# Reshaping a minibinder for NADH-quinone oxidoreductase subunit C

The target sequence, from subunit C of an unclassified Deltaproteobacteria NADH-quinone oxidoreductase: MKYALERLKEVFGPAILETSSYLGNETAVVAKEKIVDVIKFLRDTKGLEFNFMMDLCGADYPERALRFEVVYNLYSLSTKGRVRLKVRVPESNPSLPSICSLYKAANWFEREAYDMFGIRFEGHPNLKRLLTFEEFEGHPLRKDYPVNKRPKIPTPDPLIRK

The starting minibinder, 65 residues long: GDYDLSYEEYKEEFIRLAEELKENGKISDEDKKDLLEILEQVEDGMSEEEMVRFAKRMIIILQNL

Predicted structure:
Amino acid sequence: MKYALERLKEVFGPAILETSSYLGNETAVVAKEKIVDVIKFLRDTKGLEFNFMMDLCGADYPERALRFEVVYNLYSLSTKGRVRLKVRVPESNPSLPSICSLYKAANWFEREAYDMFGIRFEGHPNLKRLLTFEEFEGHPLRKDYPVNKRPKIPTPDPLIRK
Amino acid sequence: GDYDLSYEEYKEEFIRLAEELKENGKISDEDKKDLLEILEQVEDGMSEEEMVRFAKRMIIILQNL
Repeated sequence: MKYALERLKEVFGPAILETSSYLGNETAVVAKEKIVDVIKFLRDTKGLEFNFMMDLCGADYPERALRFEVVYNLYSLSTKGRVRLKVRVPESNPSLPSICSLYKAANWFEREAYDMFGIRFEGHPNLKRLLTFEEFEGHPLRKDYPVNKRPKIPTPDPLIRK
Repeated sequence: GDYDLSYEEYKEEFIRLAEELKENGKISDEDKKDLLEILEQVEDGMSEEEMVRFAKRMIIILQNL
């Protein structure tokens, strides 16, 4: 059953730009102006209750008109449901509302995405670099960032971000 | 690398790092409280692999504060 996606389409209609479902993995692309409302609905609505953020990360698609994407992986501790949300933003103004008011983990995940991709999160209480040093120029996970200028970021296990 | 650590071992490292950062003034008391609350939300129904992945991600973030 695709309950979360059906509820999103019912409530948010045109703000749900795309949906897909595969083996219980449900994904929606959401208009950036509605992302806070959509996530709040998923978190607070009885029967949905997506109250745990498993992941928030950036992605770079240089060939798209809306080059950057923010991916949200949400989990319901009560229903065991999972949903993925995506918001796409243009290179010229790579910004969207922060969701720090909804999930404490978003504070650090949004800083990581800002640091790596230059995606700005409006309303974030402390949006500054996390993984690169403060004087660092550019955003090293953008696909057009020079390979020979990439910093030696303190090493996680490379498999952490699967 | 520490590819074979259990979730419990990564959890212990996360808690140790959060305490260290608080003691060093890198995070506030409220930040530490928030981080520990995030960790406590890990529940039944998440696989060990998922819990490990989450803990590792948070450790990386903490190591770079």

The site spans target strands carrying F52, M54, D55 and Y75, a helical stretch from K104 to M116, and loops that include L130 and L131. All structures and binding effects described here were computed, not measured.

Each mutant was built from the best design so far, called the reference, and compared with it. The starting binder had no reliable position on the target, so its contacts were unknown.

## The binder's loops and helices

The first mutant, Y3F, removed a hydroxyl from the binder's N-terminal loop. Predicted affinity was essentially unchanged, and the binder remained unplaced.

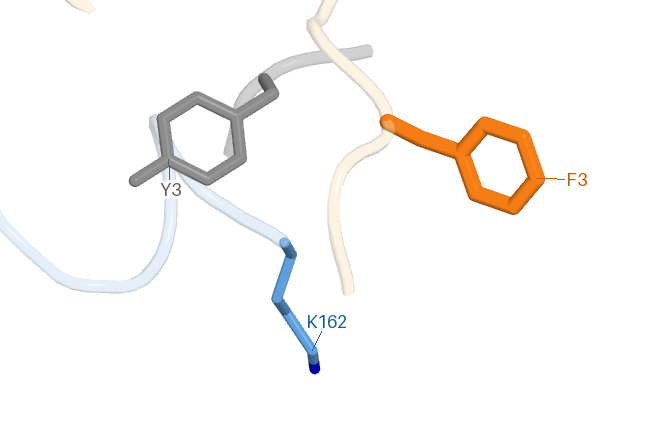
Y3F near target K162, with the old binder overlaid on the new pose; the old side chain is gray, the new one orange and target residues blue. Throughout, dashed lines are the polar contacts of just the one model drawn; some don't hold up in repeat predictions, and the text doesn't count them.

D44E lengthened an acidic side chain in the loop between the binder's second and third helices. It ranked about the same, again without a dependable binding mode.

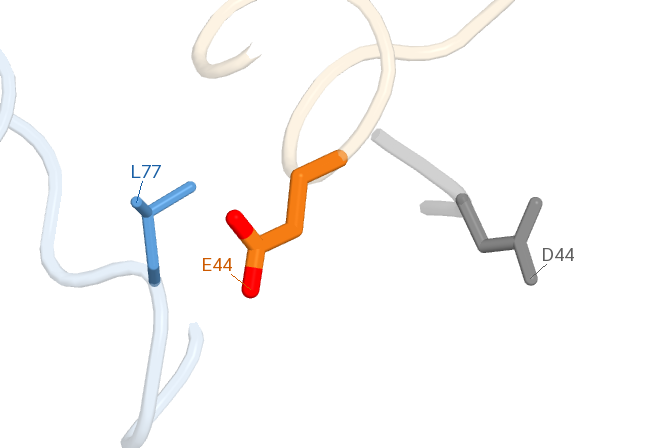
D44E near target L77, with the old binder overlaid on the new pose.

Y3H was paired with R57A, which trimmed an arginine from the third helix. The predicted effect was neutral. With neither design convincingly docked, this said little about either position.

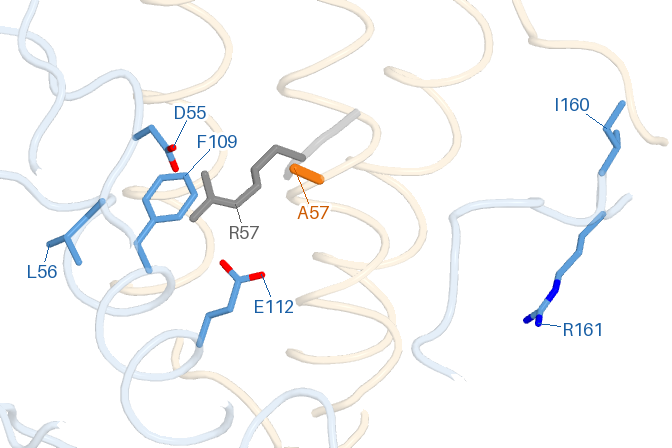
R57A with target D55, L56, F109 and E112.

Next came D34E in the second helix together with I60M in the third. This mutant was expected to be a stronger binder and became the reference. It had a credible pose, in which binder E34 lay against target K104 and hydrogen-bonded to target N107 and W108, while binder M60 touched target T155. Glutamate's extra reach may have helped, but neither substitution was tested alone.

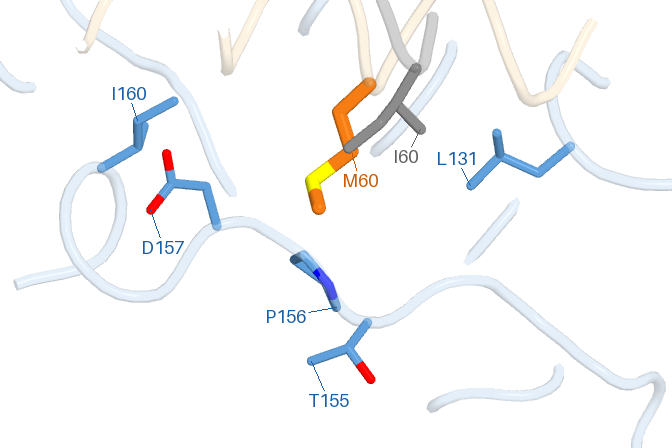
I60M with target L131, T155, P156 and D157.

## The central face, around target W108 and F109

E34Q and R57L removed two charges. Binder E34 had the contacts just described, and binder R57 lay against target F109 while forming salt bridges with target D55 and E112. Predicted affinity fell sharply, and the pose became uncertain. Leucine cannot pair with those acids, a plausible cause, although E34Q may also have contributed.

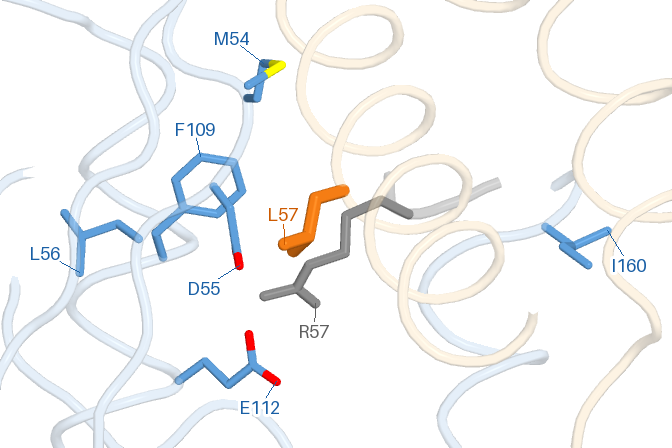
R57L with target D55, L56, F109 and E112.

L35V and I38F altered the second helix, where binder L35 touched target W108 and binder I38 met target K104 and A105. The mutant ranked far worse and could not be placed reliably. Valine may have been too short, phenylalanine too bulky, or both.

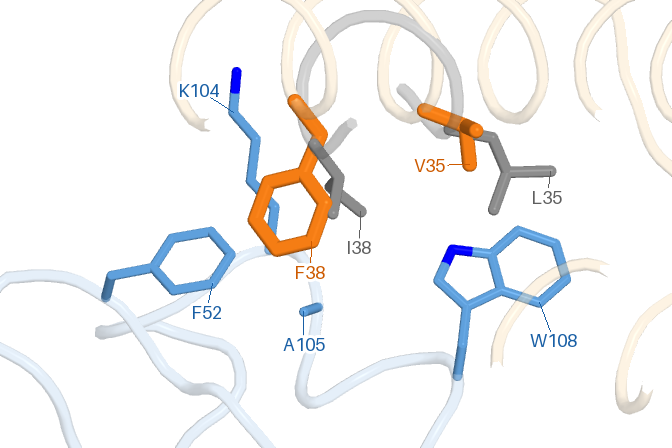
I38F and L35V with target F52, K104, A105 and W108, the mutant overlaid on the earlier pose.

F54H changed a binder ring that rested against target F52 and M54. The predicted effect was strongly negative, with no dependable pose left. This lone substitution suggests that the patch needs a nonpolar partner, and that a smaller, more polar ring will not do.

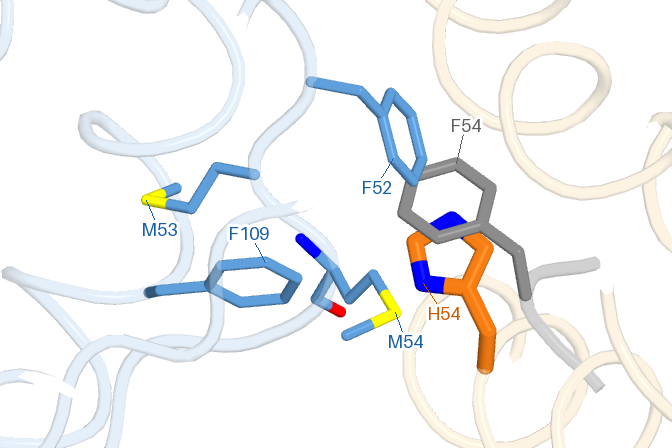
F54H with target F52, M53, M54 and F109.

R53Y replaced a binder arginine that leaned on target L159. It was expected to reduce affinity. The tyrosine hydrogen-bonded to target D55, while binder E34 lost its bond to target N107. Perhaps the new bond did not make up for losing a flexible, positive side chain near an acidic patch.

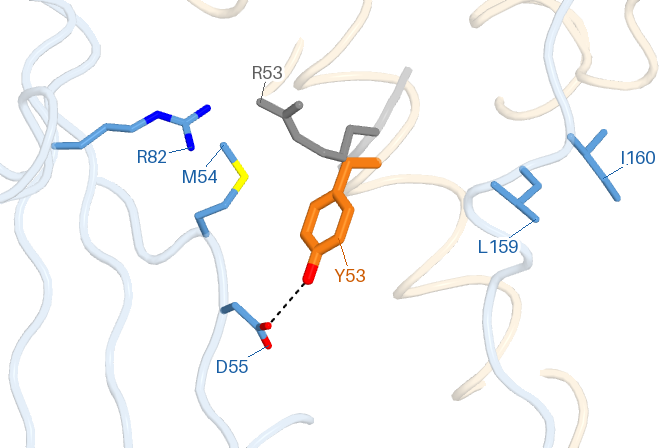
R53Y with target M54, D55, R82 and L159.

## The rim near target T155

M60Y put an aromatic ring where the binder's methionine touched target T155. The mutant ranked worse, and its placement was unreliable. A rigid ring may fit this edge less easily than a flexible chain.

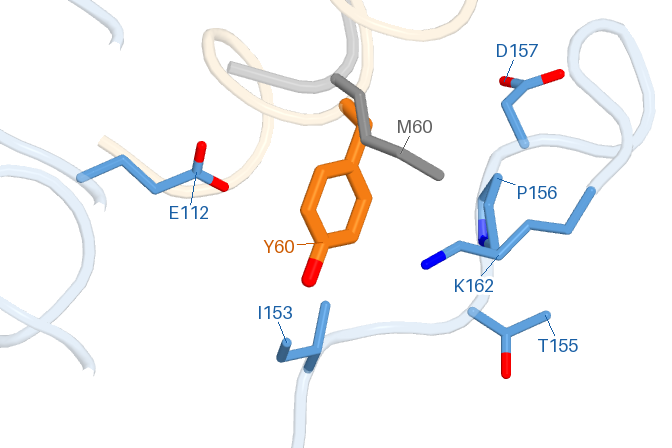
M60Y with target E112, T155, P156 and D157.

M60F tried another ring at that T155 contact, along with D2N at a binder residue with no consistent target partner. Predicted affinity dropped steeply, and no convincing pose remained. That agreed with the tyrosine result, though a contribution from D2N could not be excluded.

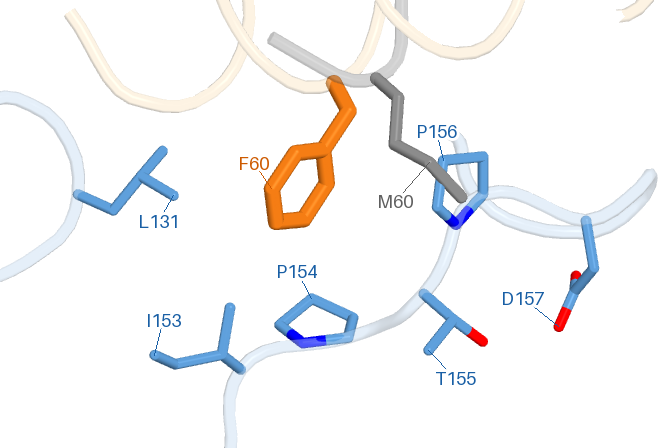
M60F with target L131, P154, T155 and P156.

## The strand patch and the neighboring helix

M46E was combined with F54H. Both original binder residues touched target F52 and M54, and M46 also reached target Y75. The result was expected to be a much weaker binder, with no well-defined position. A charge probably suits this oily patch poorly, but F54H had been very costly by itself, so M46E's share was unknown.

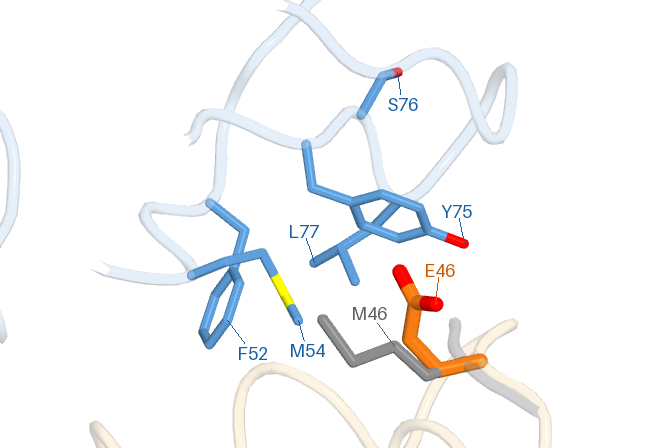
M46E with target F52, M54 and Y75, the mutant overlaid on the earlier pose.

D31R reversed the charge of a binder residue lying against target W108. Predicted affinity fell a long way, and the docking became doubtful. The longer, positive side chain may have crowded the tryptophan or been repelled by nearby target R111.

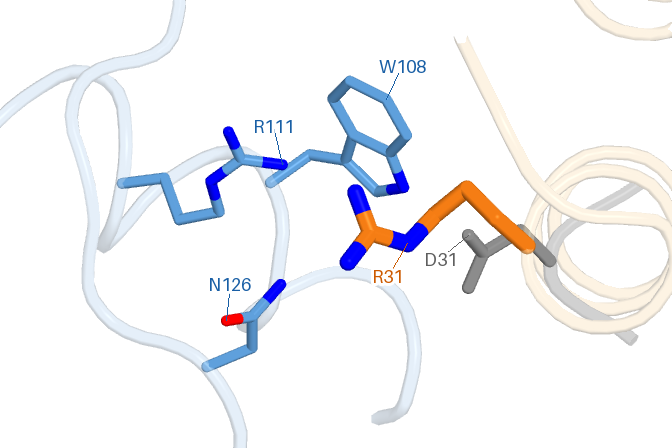
D31R with target W108, R111 and N126.

Q41N shortened a binder residue touching target F52, while R57K changed the arginine that bridged target D55 and E112. Together they ranked far worse and left no trustworthy pose. Lysine keeps the charge but lacks arginine's broad, flat hydrogen-bonding group, which may matter here. Asparagine's shorter reach could also have been responsible.

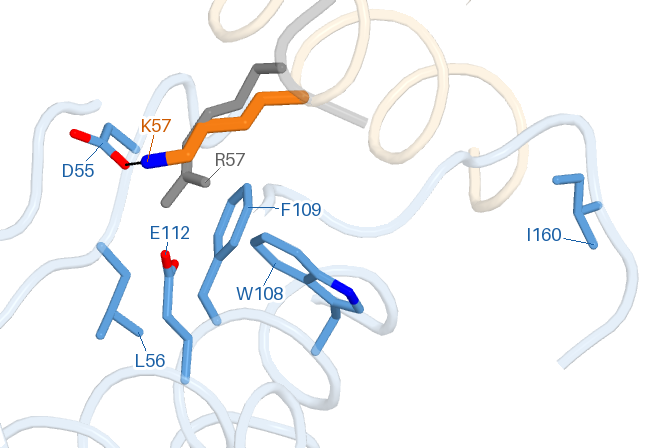
R57K with target D55, L56, F109 and E112.

L35G and F54Q changed the binder's contacts with target W108 and with target F52 and M54, respectively. The predicted effect was heavily negative, and the binder lost its defined placement. Both substitutions removed hydrophobic surface, and glycine tends to destabilize helices, but their effects could not be separated.

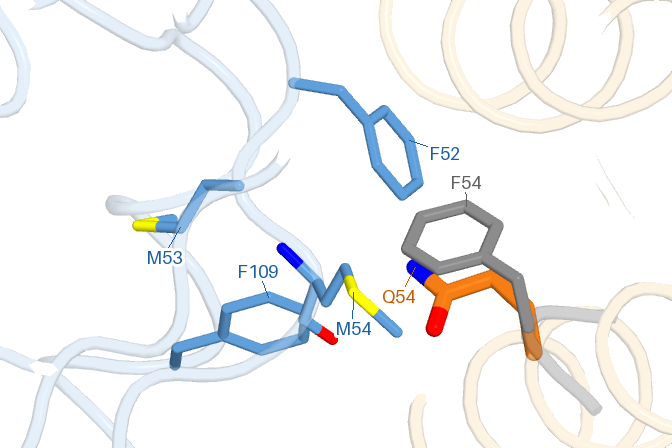
F54Q with target F52, M53, M54 and F109.

## The binder's C-terminal end

N64M replaced a small polar residue that touched target L131 and P154. It was expected to enhance affinity greatly and became the new reference. Methionine kept those neighbors and added target E112, M116 and L130. Binder I61 also gained contact with target W108, and binder Q63 with target P154.

The long nonpolar chain probably filled a largely hydrophobic recess that asparagine could not. Binder E34 lost its hydrogen bond to target N107, so that bond was apparently dispensable.

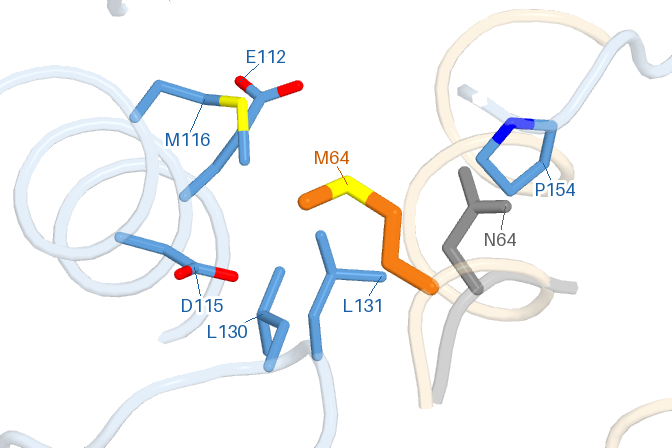
N64M with target E112, M116, L130, L131 and P154.

## The turn beside target F52 and Y75

V42A shrank a binder side chain that lay against target F52. Predicted affinity rose, and the substitution was carried forward into the reference. Alanine still touched that ring, and binder Q41 gained a hydrogen bond to the backbone of target N51. The smaller residue, which also suits helices better, may have let this end settle more snugly.

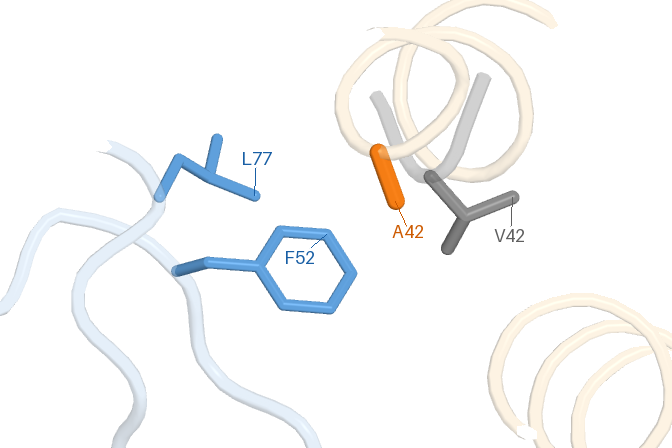
V42A with target F52 and L77.

D44K reversed the charge of a binder loop residue with no lasting target contact. The mutant ranked level with the reference and was not kept. Lysine only grazed target L77, suggesting a mostly exposed position. Binder Q41's bond to target N51 disappeared with no evident cost, so that bond alone may not explain the gain from V42A.

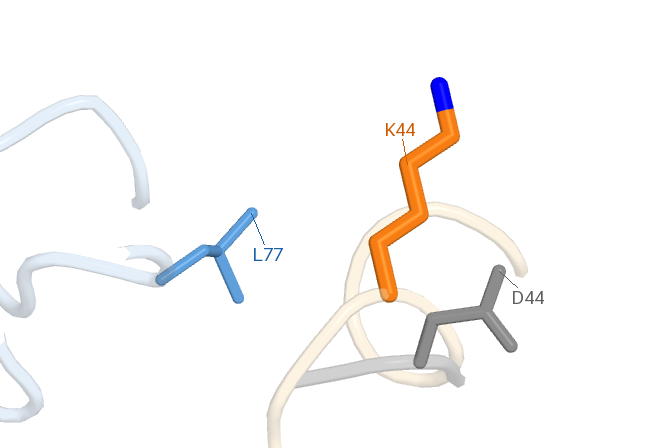
D44K with target L77.

G45V added a side chain where the binder's backbone hydrogen-bonded to target Y75 and K80. It was expected to reduce affinity severely. Valine touched target F52, M54 and Y75, and binder F54 reached target F109, but the backbone bonds were gone. Binder I38 also lost contact with target K104, Q41 with target N51, and M46 with target F52. Glycine probably allowed a close approach or a turn shape that valine could not match.

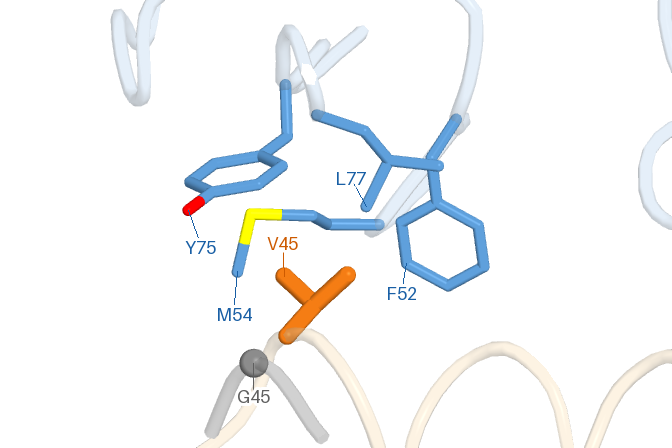
G45V with target F52, M54, Y75 and L77, the old binder overlaid on the new pose.

## The rim near target E112

M60R changed a binder methionine that by then had no persistent target contact. Predicted affinity stayed about the same, and the reference was retained. Arginine formed a salt bridge with target E112, but the cost of shedding water may have offset it. Long, flexible chains seemed acceptable here, whereas the rings tried on an earlier reference had fared poorly.

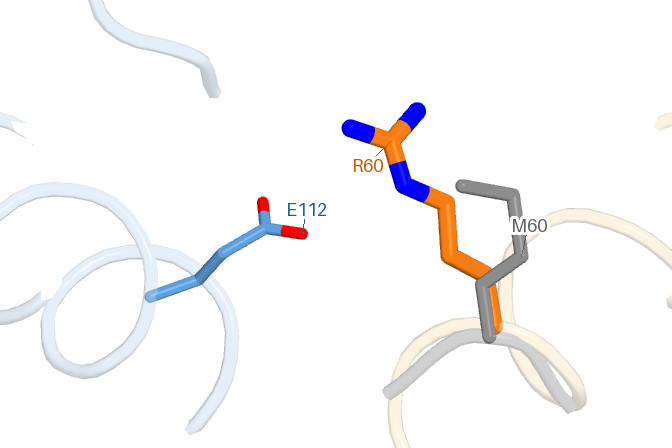
M60R with target E112.

## What this target wants

The best design carried D34E, V42A, I60M and N64M. It ranked far better than the start, with a confidently modelled interface.

Its sequence: GDYDLSYEEYKEEFIRLAEELKENGKISDEDKKELLEILEQAEDGMSEEEMVRFAKRMIMILQML

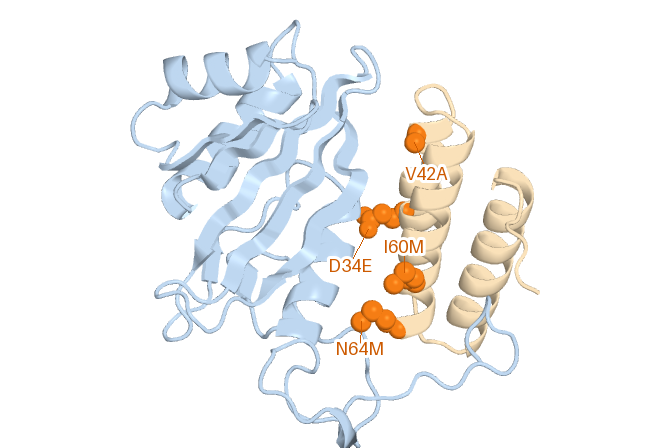
The final complex, with the target pale blue, the binder pale orange and side chains that differ from the start as orange spheres.

The predictions favor a binder that covers several hydrophobic patches. Binder F54 and M46 covered target F52 and M54, with a small alanine preferred over valine at binder position 42. Binder L35, I38, M58, I61 and L65 lined the target surface around A105, W108 and F109. The clearest single gain came from methionine at binder position 64, reaching target M116, L130 and L131.

Around these patches, the models favor matched polar groups. Binder R57 bridged target D55 and E112, binder E37 paired with target K104, and binder E50 with target R82. Binder D31 and E34 sat beside target W108, and G45 offered its backbone to target Y75 and K80. Of these, only D31 and G45 were tested singly, so the others' roles rest mainly on modelled contacts.

The predictions argue against polar residues at binder position 54, arginine at 31, tyrosine at 53, aromatic rings at 60 and valine's bulk at 45. They favor filling nonpolar space while preserving the close fit at the binder's turn, rather than simply adding a hydrogen bond or salt bridge at the rim.